Edits to a minibinder against the flagellar chaperone FliS

The starting design is a 94-residue helical minibinder that lays its second and third helices, and the loop between them, against a helical face of its target, the bacterial flagellar secretion chaperone FliS. All structures and effects described here come from computation, and none has been measured in an experiment.

Target sequence: MLNEQAPINAYLQSKVMSASPEELRLMLLDGSIRFAYQAKAGLENKDHEQIYLGFSQCRDIVLELLNTIKPEHAPEIAKRVSDLYNFMYGELVRCNSDRDLAGLEKIIKLLEYERETWAMLMEQQSKEKSSPTAQPNPYAAAPMSPQPLSIQA

Starting design: MSEEKKEKREKVKEMAYRVIRKIFKNNPELYEKAVKLFREMYELLLSFDKDEEEVLQPLGDVVLQFAVYAEFSGGGSGSESDEDFEDFLSFIKR

Structure prediction before any mutation:
């Protein structure tokens, strides 16, 4: 039987290396929710190690989500999305300090709504790209066509 | 809670729904999903024991995420440059 801690870390690293940026974001959101539930179980069971690990790992992922929004790709988006992730980070710190189970449950719901938003957006974007009549999105295309470069006869 | 705060909260929703309507003007199913997500996020944020100013700032992000979808799907107008979107952002930043 696999050691749950060691094999899962190696498995996650492999999936991250092969994931698209959109897939990576969903994986990070899923991970943050999983660790937030672990923190919740820790609070319910008064298990100090589980509380510490759940909160710290959830915060680390929320910080990663905040830092992976690249200003050069979407500077207006990066600037604005930081308010939500900063809010969630601060609340994770407070809930950990205050042992606030009700507050943590609200953060879990925020993360779940955020995941639902991005899953909805990715699903619709994937559907639009694979439509036979849809024009390719030049800004999401491979590097060989990052934008229309010229008008040719 | 004060009548002024109740009116501000209703105004926030009215302005956000107008922006979301423009983002998904040609997709009523997505409009309904986006409004539901916005409303649930907003009411959840209001449930935190925080000053209203603190919980309104994240709402800009919620609407912006929908605008990103419209831009990438190729079906939306440039809603980020739209007057209604800028009015919404200005209103929640006050």
């Amino acid at each position: 039987m696999l050691n749950e801690q060691a094999p899962i870390n190696a498995y996650l690293q492999s999936k991250v290396m092969s994931a698209s940026p959109e897939e990576l974001r969903l994986m990070l959101l899923d991970g943050s929710i999983r660790f937030a539930y672990q923190a919740k179980a820790g609070l319910e069971n008064k298990d100090h190690e589980q509380i510490y690990l759940g909160f710290s790992q959830c915060r680390d992922i929320v910080l990663e989500l905040l830092n992976t929004i690249k200003p050069e790709h979407a500077p207006e988006i990066a600037k604005r999305v930081s308010d939500l992730y900063n809010f969630m980070y601060g609340e994770l710190v407070r809930c950990n300090s205050d042992r606030d189970l009700a507050g943590l449950e609200k953060i879990i719901k925020l993360l779940e709504y955020e995941r639902e938003t991005w899953a909805m957006l990715m699903e619709q974007q994937s559907k639009e790209k694979s439509s036979p009549t849809a024009q390719p999105n030049p800004y999401a295309a491979a590097p060989m066509s990052p934008q229309p470069l010229s008008i040719q006869a | 809670m004060s009548e002024e705060k109740k009116e501000k909260r209703e105004k926030v929703k009215e302005m956000a729904y107008r922006v979301i309507r423009k983002i998904f003007k040609n997709n009523p199913e997505l409009y309904e999903k986006a409004v539901k997500l916005f409303r649930e996020m907003y009411e959840l944020l209001l449930s935190f024991d925080k000053d209203e100013e603190e919980v309104l700032q994240p709402l800009g992000d919620v609407v912006l995420q929908f605008a990103v979808y419209a831009e990438f799907s190729g079906g939306g107008s440039g809603s980020e440059s739209d007057e209604d979107f800028e009015d919404f952002l200005s209103f929640i930043k006050r």

On the binder's second helix, Leu37 rests against the target's Glu116, Thr117 and Met120, while Met41 and Leu44 share the target's Leu110 and Tyr113. The binder's Phe48, in the loop, lies against the target's Phe87, Ile107 and Leu110, and its Lys50 forms a salt bridge with the target's Glu91. The third helix runs past the target's Phe87, Leu84 and Ile77. The starting sequence is the first working design, and each variant is made from and compared with the working design of the moment.

The edit L64D is predicted to improve binding. Leu64, on the binder's third helix, lies against the target's Ile77 and Arg80, whereas the shorter aspartate only grazes Ile77 and Val81. An acid may suit the neighborhood of the target's positively charged Arg80, but no salt bridge from Asp64 appears, and the contacts do not explain the gain. L64D is carried into the working design.

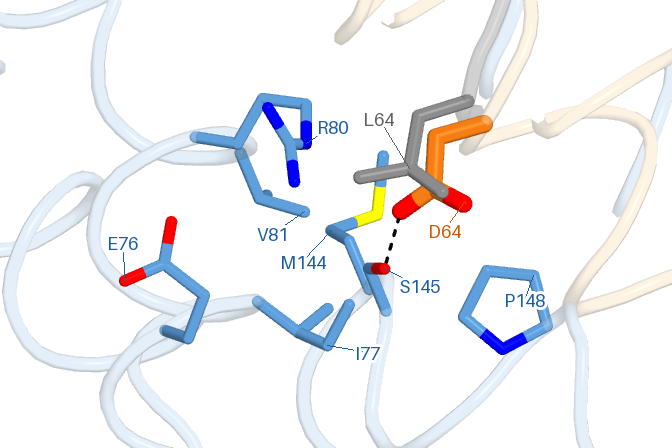
L64D near the target's Ile77, Arg80 and Val81, with the old side chain in gray, the new one in orange and target residues in blue. Throughout, dashed lines are the polar contacts of just the one model drawn; only those that persist from model to model count as bonds in the text.

With L30F/A34W/L44E/D61T, the modelled interface deteriorates sharply. The binder shifts, its Phe30 moves off the target's Met120, and its bulky Trp34 settles against the target's Thr117, Met120 and Leu121. Glu44 keeps the leucine's neighbors but puts a charge beside the target's hydrophobic Leu110. At binder position 61, threonine still hydrogen-bonds to the target backbone, though it loses the aspartate's hold on Asp83. Any of these could contribute, and the variant does not separate them.

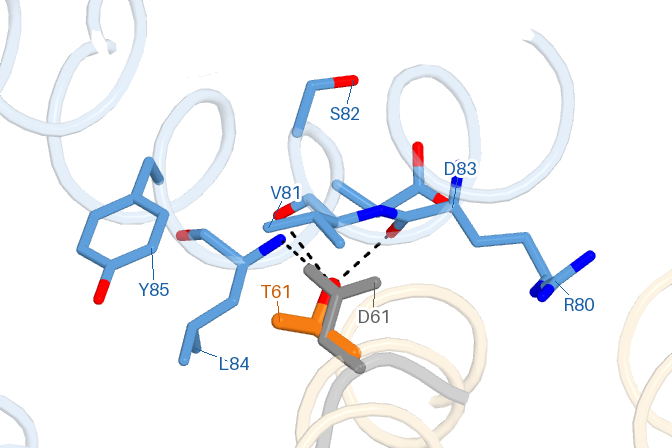
D61T beside the target segment from Arg80 to Tyr85.

L37R/D64L/S77G/D84A is predicted to be very harmful. The binder's Leu37 gives up its packing against the target's Glu116, Thr117 and Met120, and the arginine in this model only skims Tyr113 and Thr117. Binder positions 77 and 84 have no lasting contact with the target before or after. The variant also undoes the helpful L64D, so the loss cannot be assigned to the arginine alone.

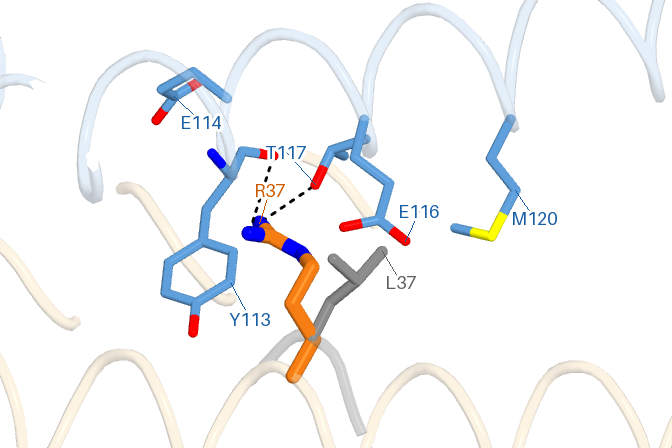
L37R with the target's Tyr113, Glu116, Thr117 and Met120.

The variant K33R/A67E/S73M/E86A is predicted to destabilize the complex. The binder's Arg33 rests on the target's Met120 just as the lysine does, Met73 gains a contact with the target's Gln124, and binder positions 67 and 86 stay clear of the target. Elsewhere, the binder's Met41 loses touch with the target's Leu110. That lost hydrophobic contact may matter, but the edited residues themselves offer no evident explanation.

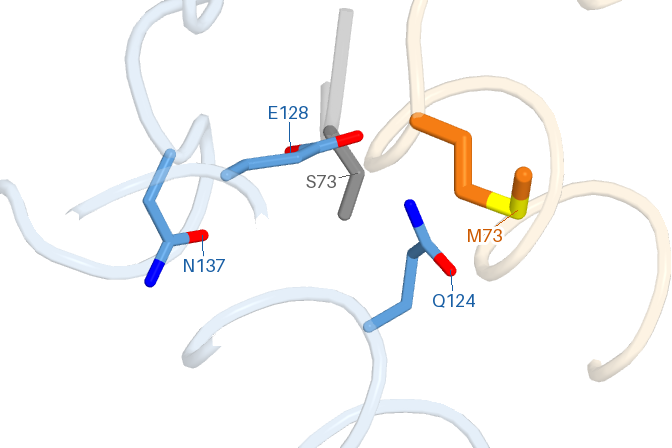
S73M near the target's Gln124, Glu128 and Asn137.

D61V/D64Q/S73D/E86G is predicted to impair binding severely. The binder's Asp61 hydrogen-bonds to the backbone of the target's Val81, Asp83 and Leu84. Valine touches the same residues but has no polar side-chain atoms to make those bonds. The binder's Gln64 gains a hydrogen bond to the target's Arg80, while Asp73 and Gly86 make no lasting contact. The lost backbone bonds are a plausible cause, although the valine is not tested alone.

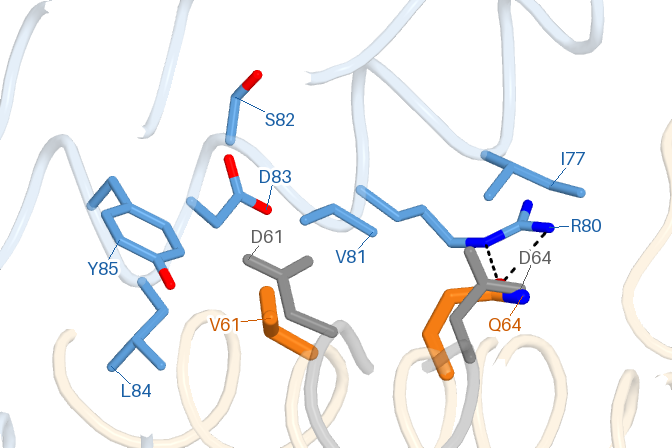
D61V and D64Q with the target's Ile77 and the stretch from Arg80 to Tyr85.

Under E40Y/K50P/D61E/Y69W, the modelled interface deteriorates badly. The binder can no longer be placed reliably, so only the old contacts are informative. Its Glu40 lies against the target's Tyr113, and its Tyr69 against Trp118 and Leu121. Proline cannot supply the salt bridge from the binder's Lys50 to the target's Glu91, and glutamate at binder position 61 keeps the charge but carries it one carbon farther out. Which change matters most is unresolved.

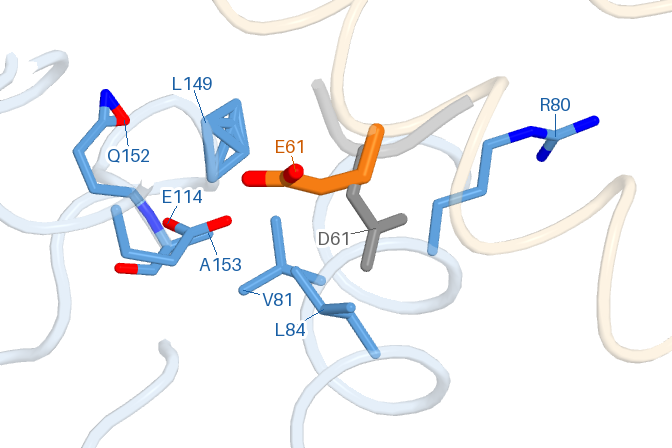
D61E with the target's Arg80, Val81, Leu84 and Glu114.

P58Q on its own is predicted to be strongly destabilizing. Pro58, on the binder's third helix, sits against the target's Leu84 and Phe87. Glutamine reaches both, but the binder shifts: its Lys50 loses the salt bridge to the target's Glu91 and its Val55 leaves Phe87, although its Ser47 gains a hydrogen bond to the target's Lys106. The compact, rigid proline probably seats this part of the helix in a way that a longer, polar side chain cannot.

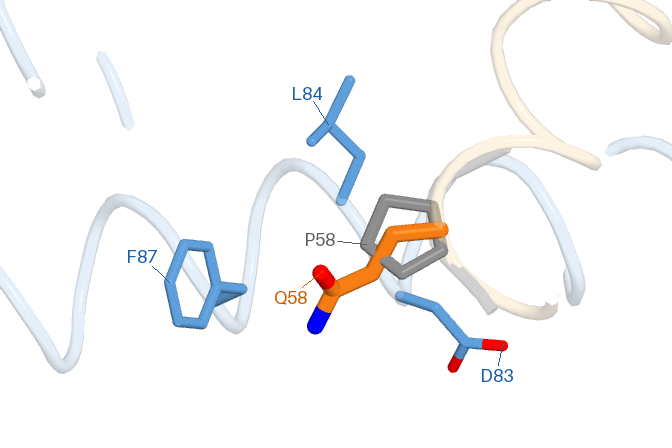
P58Q facing the target's Asp83, Leu84 and Phe87.

M41K/Q57Y/D64W/V68G is predicted to impair binding. At binder position 41, lysine trades the methionine's contact with the target's Leu110 for a salt bridge to Glu114. The binder's Tyr57 stays on the target's Asp83, Trp64 spreads over the target's Ile69, Ile77 and Val81, and Gly68 makes no lasting contact. The binder also moves, and its Asp61 loses the backbone bond to the target's Asp83. The added contacts apparently do not offset what is disturbed.

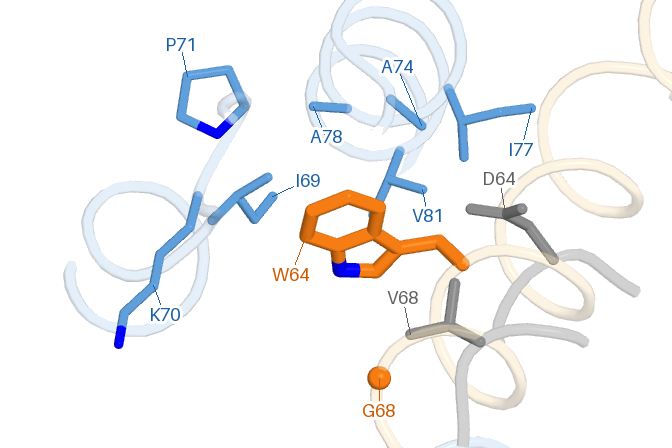
D64W and V68G near the target's Ile69, Ile77 and Val81.

L44M/F48E/D64N/E86W is predicted to be highly harmful, and it yields no trustworthy placement of the binder. In the working design, the binder's Leu44 and Phe48 both cover the target's Leu110, and Phe48 also meets Phe87 and Glu91. Replacing that ring with glutamate would bring a negative charge to a largely hydrophobic patch, next to another acid. This is a likely cause, but the edits at binder positions 44, 64 and 86 cannot be cleared.

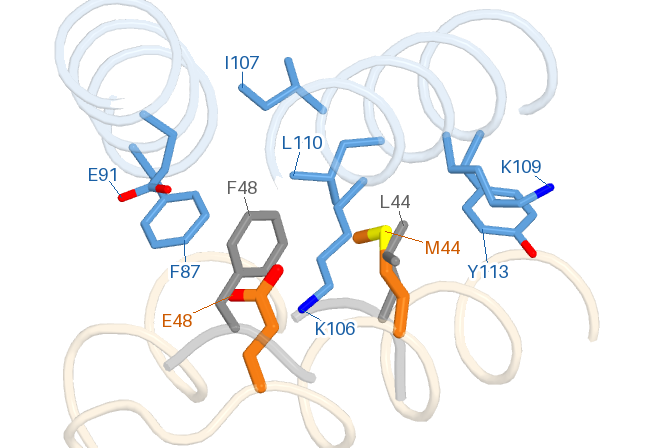
L44M and F48E, laid onto the earlier design's pose, with the target's Phe87, Glu91, Lys106, Leu110 and Tyr113.

The single edit D61R is predicted to destabilize the complex greatly. The binder's Asp61 lies close to the target's Asp83, so reversing its charge might seem attractive, yet the arginine leaves the binder without a dependable position. A short carboxylate can accept hydrogen bonds from backbone NH groups, which a long, positive donor cannot. Those bonds appear to be worth more than relief from the nearby like charge.

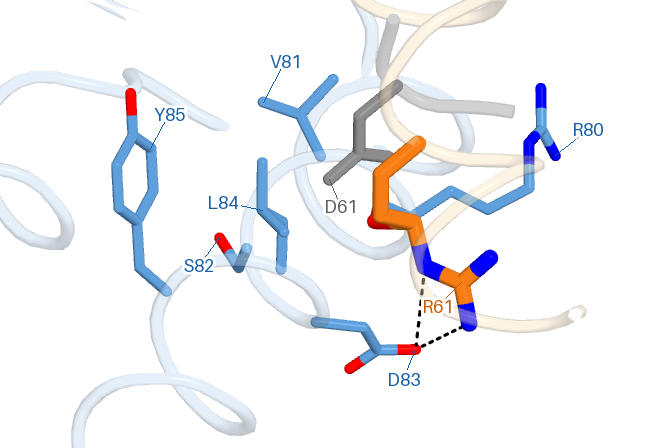
D61R alongside the target's Arg80, Val81, Asp83 and Leu84.

With I23L/L37R/E54I/Q65R, the modelled interface improves. The binder's Arg37 forms a salt bridge with the target's Glu116 and hydrogen bonds with Thr117 and the backbone of Tyr113, while still touching Met120. The binder's Arg65 replaces a hydrogen bond to the target's Glu114 with a salt bridge and lies along Val81, Thr117 and Trp118. Ile54 rests on the target's Phe87, which the glutamate scarcely reaches, and Leu23 stays off the interface. The binder shifts, bringing its Val68 and Phe72 onto the target's Leu121 and taking its Leu30 off Met120 and Gln124.

Arginine plausibly suits these sites because it can lie along hydrophobic surface and still reach an acid. No edit is isolated, however, and the earlier variant containing L37R shows that this residue's contacts depend on its context. All four edits join the working design.

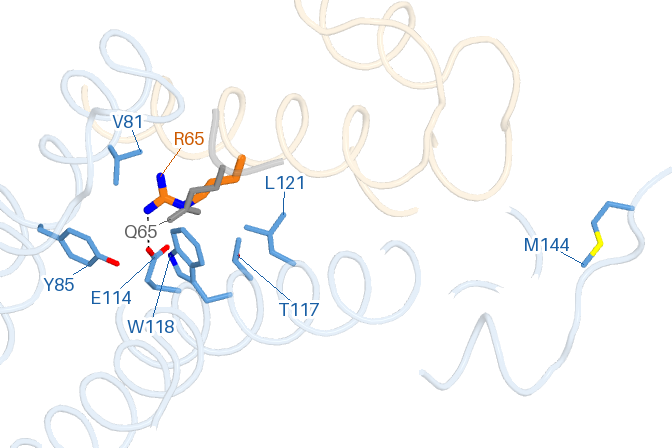
Q65R among the target's Val81, Glu114, Thr117 and Trp118.

L44Y is predicted to impair binding heavily. On the binder's second helix, tyrosine touches the target's Lys106, Lys109 and Leu110, as the leucine does. Two turns away, though, the binder's Arg37 loses its hydrogen bonding with the target's Tyr113 and its contact with Met120. The larger ring probably keeps the helix from lying as closely along the target.

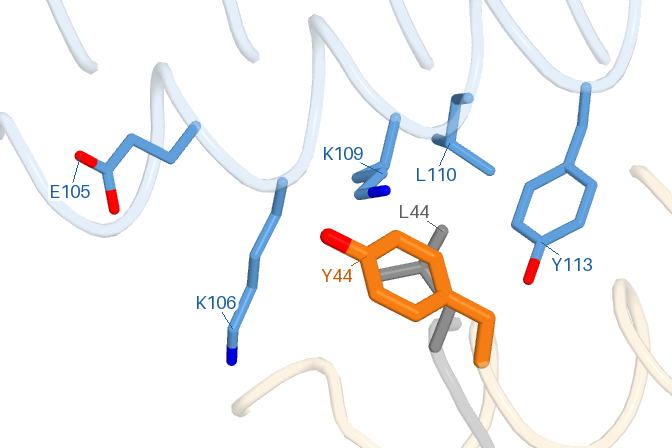
L44Y with the target's Lys106, Lys109, Leu110 and Tyr113.

D61A makes the modelled interface deteriorate markedly. Alanine touches the target's Arg80, Val81 and Leu84, but the hydrogen bonds to the backbone of Asp83 and Leu84 are gone. The binder also loses the contact of its Met41 with the target's Leu84 and the salt bridge from its Glu86 to the target's Arg80, while its Val68 and Phe72 pick up contacts around the target's Pro136 and Pro138. Since even a small, neutral replacement is costly, the aspartate's own bonding is probably what this site needs.

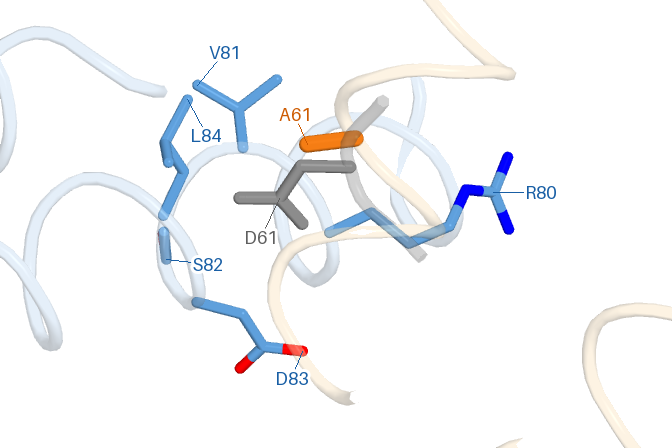
D61A next to the target segment from Arg80 to Leu84.

The combination S47Q/K50R/S73I/F85K is predicted to be severely destabilizing, with no reliable docked structure. In the working design, the binder's Ser47 sits against the target's Lys106 and bonds to it through its own backbone, and Lys50 pairs with the target's Glu91 close to Arg94. The binder's Ser73 and Phe85 only brush the target. Larger side chains might crowd the loop, or losing Phe85 might weaken the binder's fold, but the contacts cannot decide.

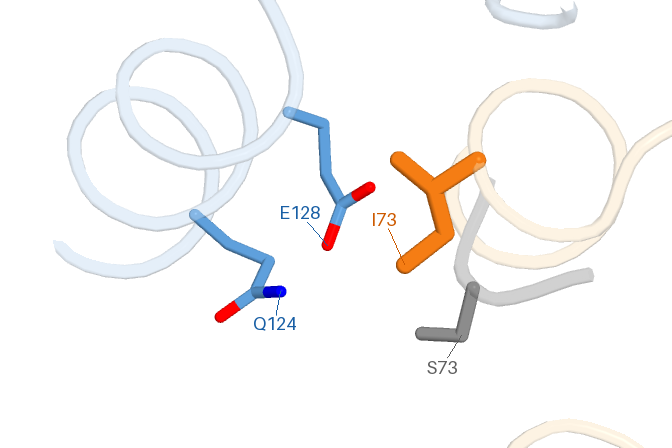
S73I near the target's Gln124 and Glu128.

M41Q is predicted to be harmful. The binder's Met41 spans the target's Leu84, Leu110 and Tyr113, whereas glutamine keeps only Tyr113. The binder's Arg37 also loses its bonds to that tyrosine, although Glu40 and Leu44 gain contacts with it. Like lysine before it, glutamine fails to hold the target's Leu110, which suggests that this position needs a nonpolar side chain. The working design keeps methionine.

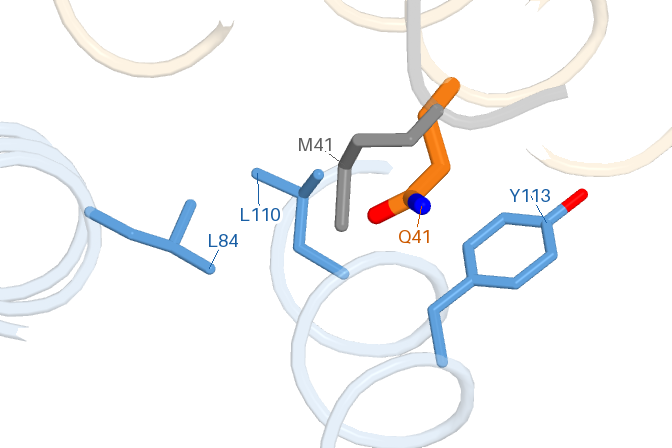
M41Q with the target's Leu84, Leu110 and Tyr113.

The best design overall carries I23L/L37R/E54I/L64D/Q65R. It is predicted to bind far better than the starting design, and its interface is modelled with confidence.

Final design: MSEEKKEKREKVKEMAYRVIRKLFKNNPELYEKAVKRFREMYELLLSFDKDEEIVLQPLGDVVDRFAVYAEFSGGGSGSESDEDFEDFLSFIKR

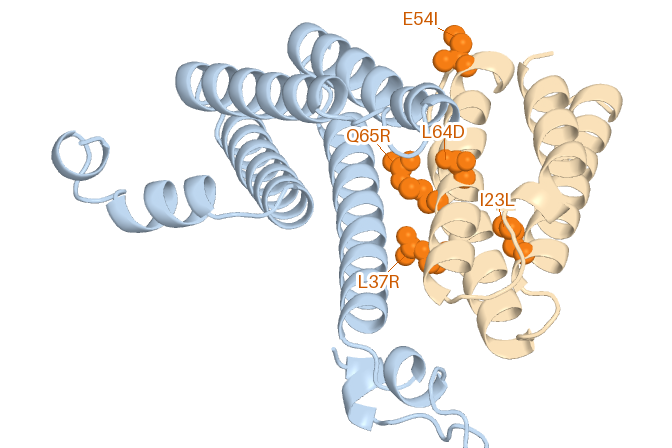
The final complex, with the target in pale blue, the binder in pale orange and the side chains that differ from the start as orange spheres.

For this face of FliS, the predictions favor nonpolar cover over the target's Leu84, Phe87 and Leu110. On the binder, that means methionine at 41, leucine at 44 and a compact proline at 58, supported on less direct evidence by Phe48 and Ile54. They strongly favor keeping the binder's Asp61 against the target backbone at Asp83 and Leu84, since every variant that replaces it fares much worse. They also prefer aspartate to leucine at binder position 64.

Around that core, the favored design pairs the binder's Arg37, Arg65 and Lys50 with the target's Glu116, Glu114 and Glu91, respectively, though none of these pairs is tested alone. The predictions argue against polar side chains at binder positions 41 and 58, a bulky ring at 44, and giving up the backbone bonds at 61 merely to remove a like charge.